Target, a lipoprotein: MRRFLLLIAPLVLFGCSRPEAQPDPTAPPAQPPAPAAASAEAEAPALQATAVDPLFAAVTAEAELPAAMLNRYVMALLNRDHKGADAAWTFPPRDARSADDAALRQLENVRSLRLTTGSPIARDGHQPPQLLEIPVQVRAATTQGTFRFGGWYRVQPSSDGRAWQIQSAQLRPTLD

Starting minibinder: MRRYYVPIIFENPRYEEELWFVDGTESEVYDVIEEAKELVERDGGTATVYLYIDGDVKYYEFR

This is the structural model for those sequences.
């Protein structure tokens, strides 16, 4: 029976993390997911105008939310749909090496990938916000190995207010 | 040549959206779909599956 209790309890002391419980501007809306819209062809009762999340109010309520747009963007990258991927950016990168998210765009032979998006963070003082930062984490398995990235995408309204577009990004390897 | 791949989009009570993607054999793709179903049954939320077979897509949803 090993009774090595030497190191266990003291290490928790660094856990004096301040519970800076940041007020979440997006009150957790238990709203039904929007993408169940297979063939909602008829009936567009434009009566959803009363439930606008203020965090996303700079873009029309019919638009994909930033997390869904980022999922579609990553799907476009994985499908080698360069036109669809570039369309997600306000200013598309000139090439994959110069992109803010070059580490992700340059992955080859991706066998599996997981993308996690976190709660949006308003990054300007506008009301409604016109620059949102979306925390992201990526884990990809390729034929060359497993890669992990963490960082963010910043998104802003398109010029006509009908879509969220990527303004900038930062992805860095997460070591471990 | 028959290509199977599947993006799966989760919405769960953990407040984070996740995208899972597998590009592999038929069995690997159906295995990840079953994993997604089991995750939703265990942890709640929803999973939306876009199964691609040679470019044709089938849509499934687990709740």

All structures and binding effects here are computed predictions, not experimental measurements.

What happens if the starting binder takes the substitution E18I, in strand 2?

Prediction: Affinity is expected to fall sharply, so the starting design remains the incumbent. Binder E18 rests against target T116, whereas the I18 design cannot be placed reliably on the target. A polar side chain may suit that threonine's hydroxyl better than a branched hydrocarbon does.

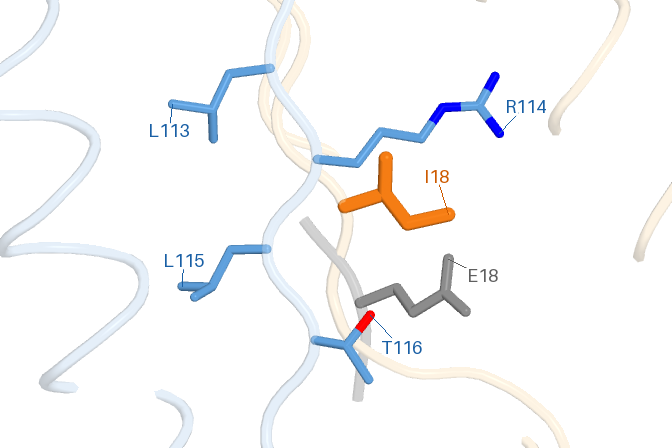
E18I overlaid on the earlier pose near target R114 and T116, with the old side chain gray, the new one orange and target residues blue. These views use one predicted model apiece and draw its polar contacts as dashes; some don't hold up in repeat predictions, and the text doesn't count them.

How does D23L, farther along the same strand, compare?

Prediction: It is predicted to weaken binding greatly and is dropped. Binder D23 shares a backbone hydrogen bond with target R111; with leucine, no dependable binding mode emerges. Leucine could form that same bond, so aspartate may contribute through local conformation or its negative charge near the arginine.

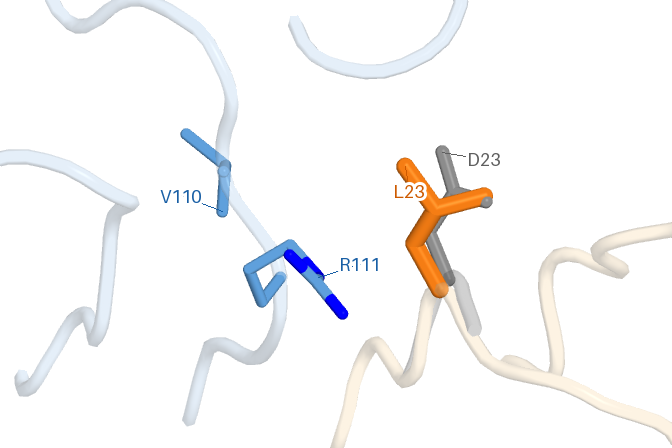
D23L overlaid on the earlier pose beside target V110 and R111.

What about E16D and D23F in strand 2, with E28Q in the helix?

Prediction: A large loss of affinity is expected, and the incumbent stays. Originally, binder E16 grazes target T117, while binder D23 bonds to target R111 and binder E28 brushes it. The new complex is too uncertain to read. Removing two acids near an arginine may hurt, but no single substitution can be blamed.

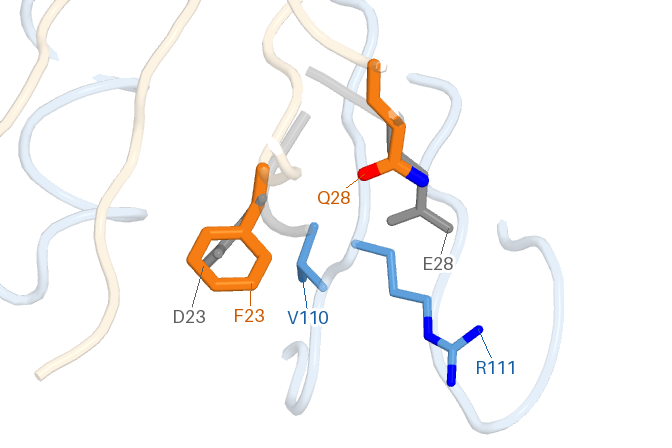
D23F and E28Q with target V110 and R111.

How does the binder respond to F21L in strand 2?

Prediction: Modelled binding weakens greatly, so phenylalanine stays. Binder F21 nestles against target L78 and V110 and pairs its backbone with target L113. The leucine design has no trustworthy placement. Although hydrophobic, leucine may be too small to replace the ring.

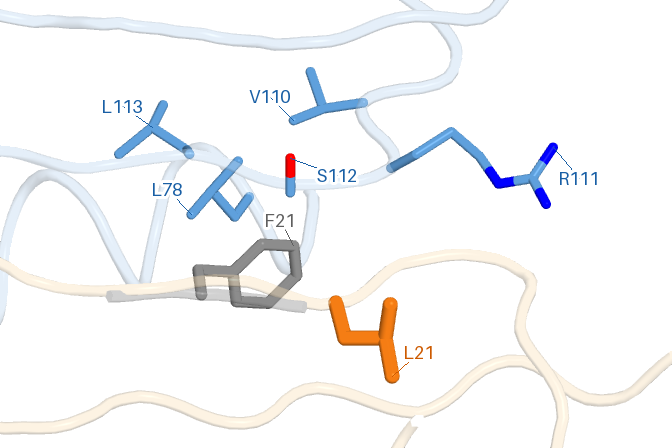
F21L overlaid on the earlier pose near target L78, V110 and L113.

What does W20V do at the neighboring position?

Prediction: It is expected to enhance affinity, and this design becomes the incumbent. Both side chains lie against target R114, but the binder shifts. Binder R3 gains hydrogen bonds to target N79 and the backbone of target L78, and binder Y5 replaces P7 against target M75. Valine's preference for strands, or the new seating, may account for the gain.

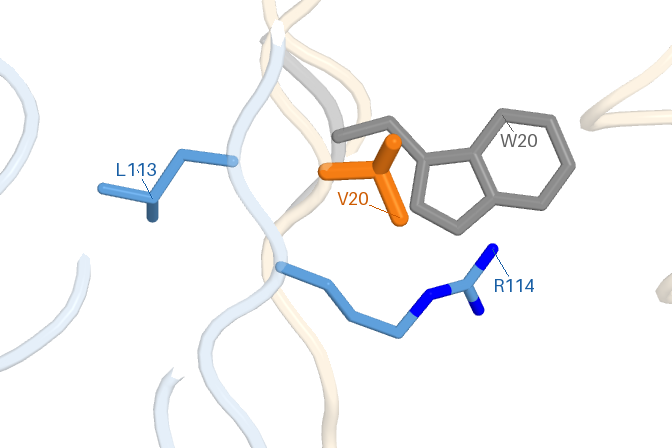
W20V beside target L113 and R114.

With V20 in place, what follows from F21R, D23Q and Y50F?

Prediction: The trio is predicted to weaken binding severely and is discarded. In the incumbent, binder F21 touches target L78, V110, S112 and L113, binder D23 engages target R111, and binder Y50, in strand 3, has no stable partner. The new contacts cannot be assigned. Putting a charge into a hydrophobic patch is one plausible cause.

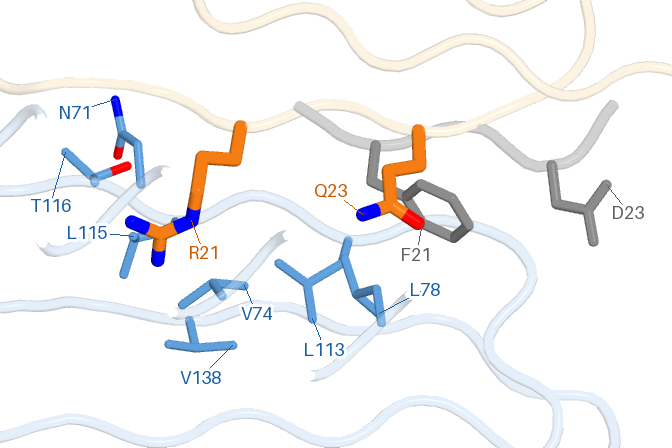
F21R and D23Q overlaid on the earlier pose, with target V74, L78 and L113.

Suppose the substitutions are instead R3Y, V20D and Y50E?

Prediction: Expected affinity drops steeply, and none is kept. Binder R3, in a loop, bonds to target L78 and N79, binder V20 meets target R114, and binder Y50 makes no lasting contact. The altered binder finds no convincing position. Aspartate might attract the arginine, yet it is a poor strand former; its effect cannot be separated from the others.

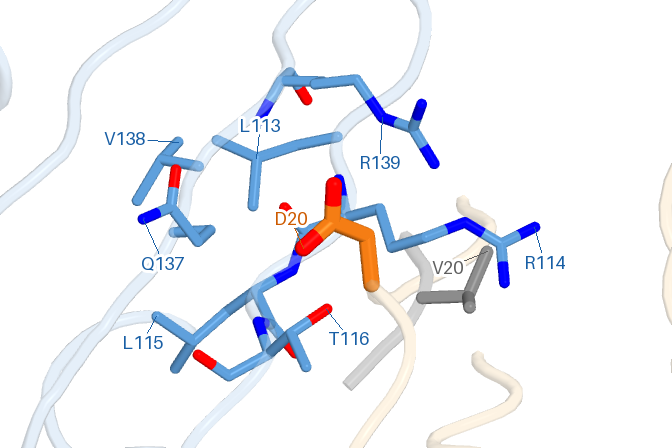
V20D overlaid on the earlier pose near target L113, R114 and L115.

How do E16V, L19M and V20N fare together in strand 2?

Prediction: They are expected to reduce affinity greatly, leaving the incumbent in place. Beforehand, binder E16 hydrogen-bonds to target S119 and binder V20 touches target R114. Binder L19 sits against target N71, V74 and M75 while pairing with target L115. Afterward, the complex is unresolved. Asparagine may destabilize the strand, though this design does not isolate it.

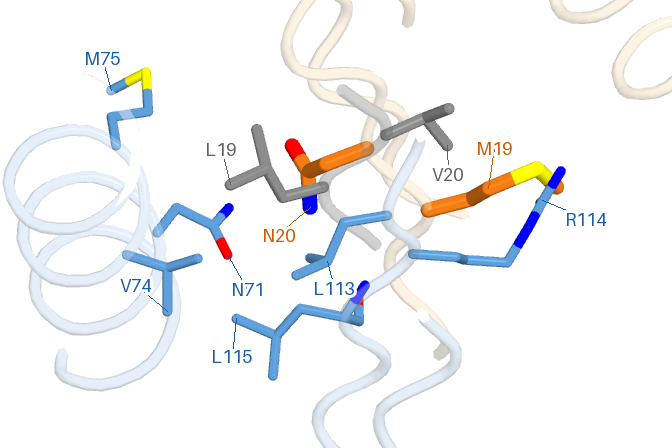
L19M and V20N overlaid on the earlier pose, with target V74, M75 and R114.

What is the effect of E16K and E17S combined with the reversion V20W?

Prediction: The combination is predicted to strengthen binding, and all three are carried forward. Binder position 16 trades its hydrogen bond with target S119 for contact with target G118. Where binder E17 touches target A67, S17 hydrogen-bonds to target N71, keeping the backbone pairing with target T117 and adding another bond there.

Binder W20 still meets target R114. As the binder shifts, its R3 loses both hydrogen bonds, its D23 gains a second one to target R111, and its P7 replaces Y5 against target M75. Serine's short polar side chain may fit position 17 well, but the credit belongs to the set.

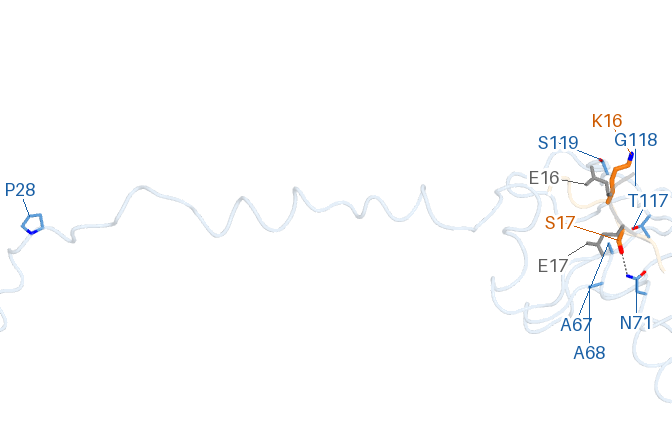
E17S and E16K near target N71, T117, G118 and S119.

What happens with F10I, in strand 1?

Prediction: Much weaker binding is predicted, so F10 is retained. Neither residue steadily touches the target. The binder moves, however, bringing its R3 near the similarly charged target R111 and costing its D23 one hydrogen bond to that arginine. The ring may support the binder's own fold.

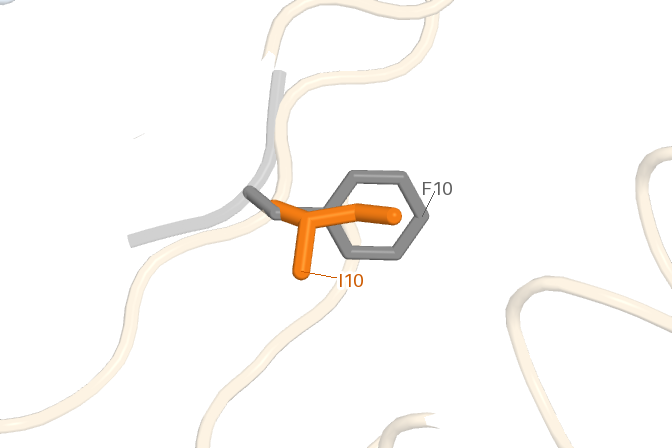
F10I, with no target residue close enough to draw.

And N12Y, in that same strand?

Prediction: This substitution is expected to enhance affinity and joins the incumbent. Position 12 has no persistent target contact before or after. In the shifted complex, binder R14 gains a backbone hydrogen bond to target S119, while binder D23 loses one to target R111. The benefit therefore appears indirect.

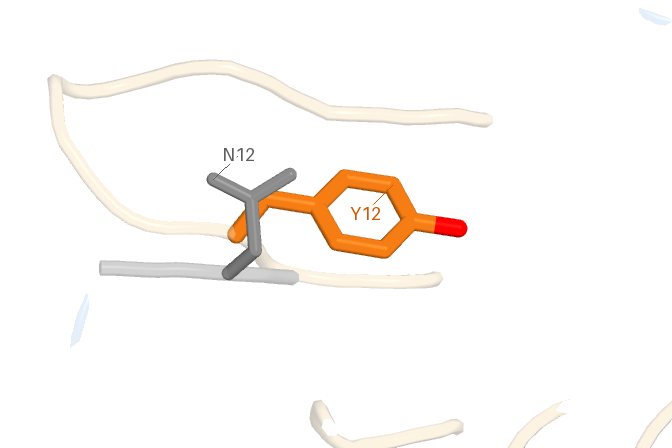
N12Y, with the old binder overlaid on the new pose and no target residue near enough to draw.

What comes of E11D, T48S and E61I, in strands 1, 3 and 4?

Prediction: Computed binding strengthens, and all three are kept. None of these positions holds a target contact in either design, although the binder resettles and its D23 regains the second bond to target R111. The contacts do not reveal which substitution matters.

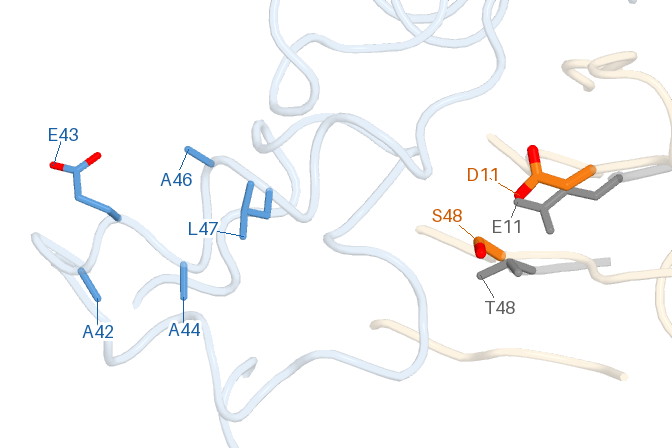
E11D and T48S, with target A42, E43 and A44.

How does E35L, in the binder's helix, affect binding?

Prediction: Affinity is expected to stay about the same, and the incumbent stands. Binder E35 forms a salt bridge with target R114, whereas leucine has no steady partner. Binder L19 gains packing against target L115. Either that compensates, or the salt bridge contributes little.

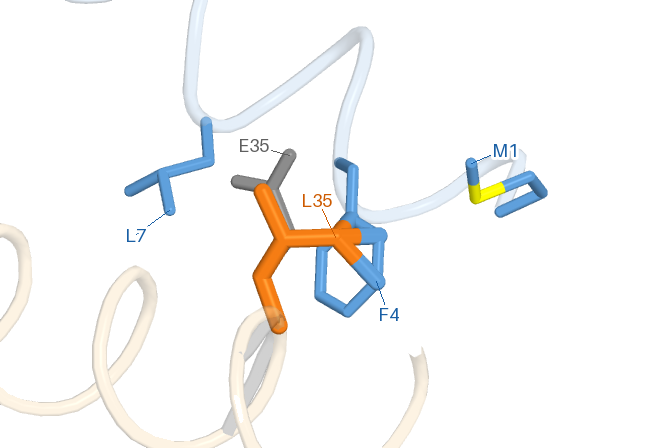
E35L, with the old binder overlaid on the new pose and target M1, F4 and L7 drawn.

What does L19M do by itself?

Prediction: Little change in binding is predicted, so leucine remains. Methionine preserves the contacts with target N71, V74 and M75 and the backbone bond to target L115, against which it now also rests. Binder Y5 reaches target M75, but binder E18 loses its hydrogen bond to target T116 and binder F21 leaves target V110. This tolerance suggests that the earlier loss with L19M involves E16V, V20N or the combination.

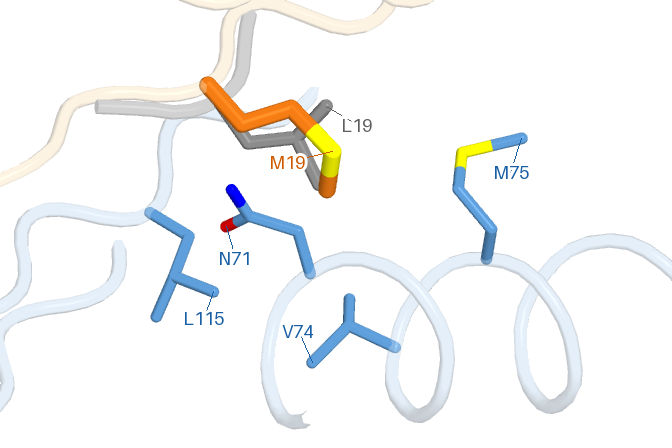
L19M among target N71, V74, M75 and L115.

How does the binder fare with Y50Q, in strand 3?

Prediction: The substitution is expected to leave affinity much as it is, and is not adopted. Neither side chain has a steady target partner, and the shifted binder loses one hydrogen bond from its D23 to target R111 at no evident cost.

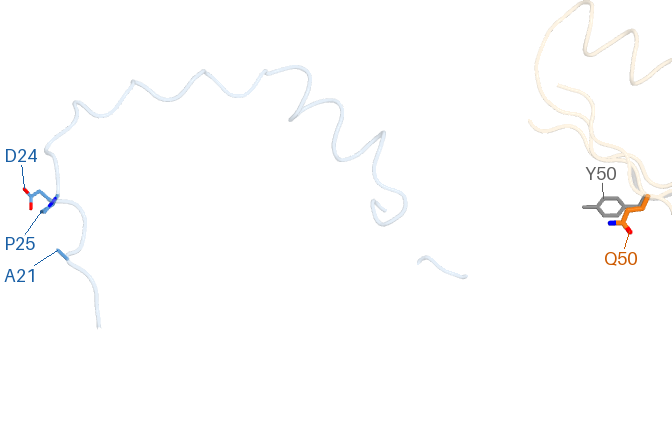
Y50Q, with target A21, D24 and P25.

What if F21Y adds a hydroxyl to the binder's ring in strand 2?

Prediction: Modelled affinity is essentially unchanged, and F21 is kept. Tyrosine retains contact with target M75, L78, S112 and L113, including the backbone bond, but gives up target V110. Set beside F21L, this suggests that the aromatic ring is what matters.

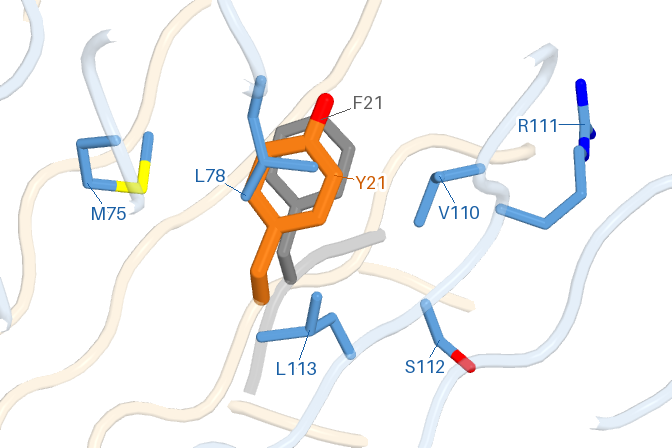
F21Y near target M75, L78, V110 and L113.

The best design overall carries E11D, N12Y, E16K, E17S, T48S and E61I, and is predicted to bind far more strongly than the start. Its sequence is: MRRYYVPIIFDYPRYKSELWFVDGTESEVYDVIEEAKELVERDGGTASVYLYIDGDVKYYIFR

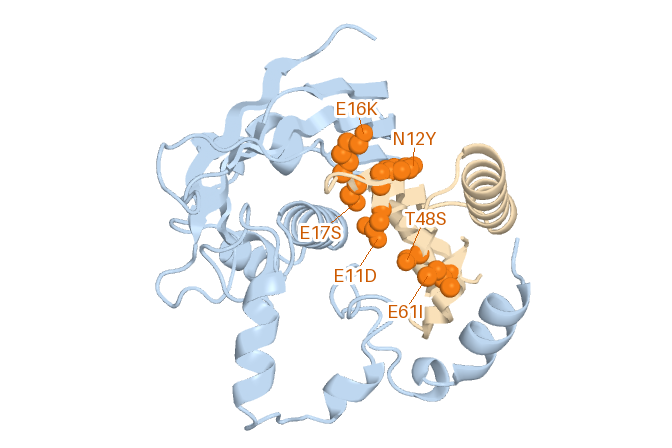
The final complex, with the target pale blue, the binder pale orange and side chains that differ from the start as orange spheres.

The predictions favor a binder strand whose positions 17, 19, 21 and 23 pair with the backbone of target T117, L115, L113 and R111. On the binder, they favor leucine or methionine at 19 against the target's helix, an aromatic ring at 21, glutamate at 18 and aspartate at 23. Tryptophan or valine suits position 20, and serine at 17 is favored in company with K16 and W20. The binder's E35 salt bridge appears dispensable. The predictions argue against aliphatic replacements for the acids at 18 and 23, and against removing the ring at 21 or at 10, even though the latter has no steady contact with the target.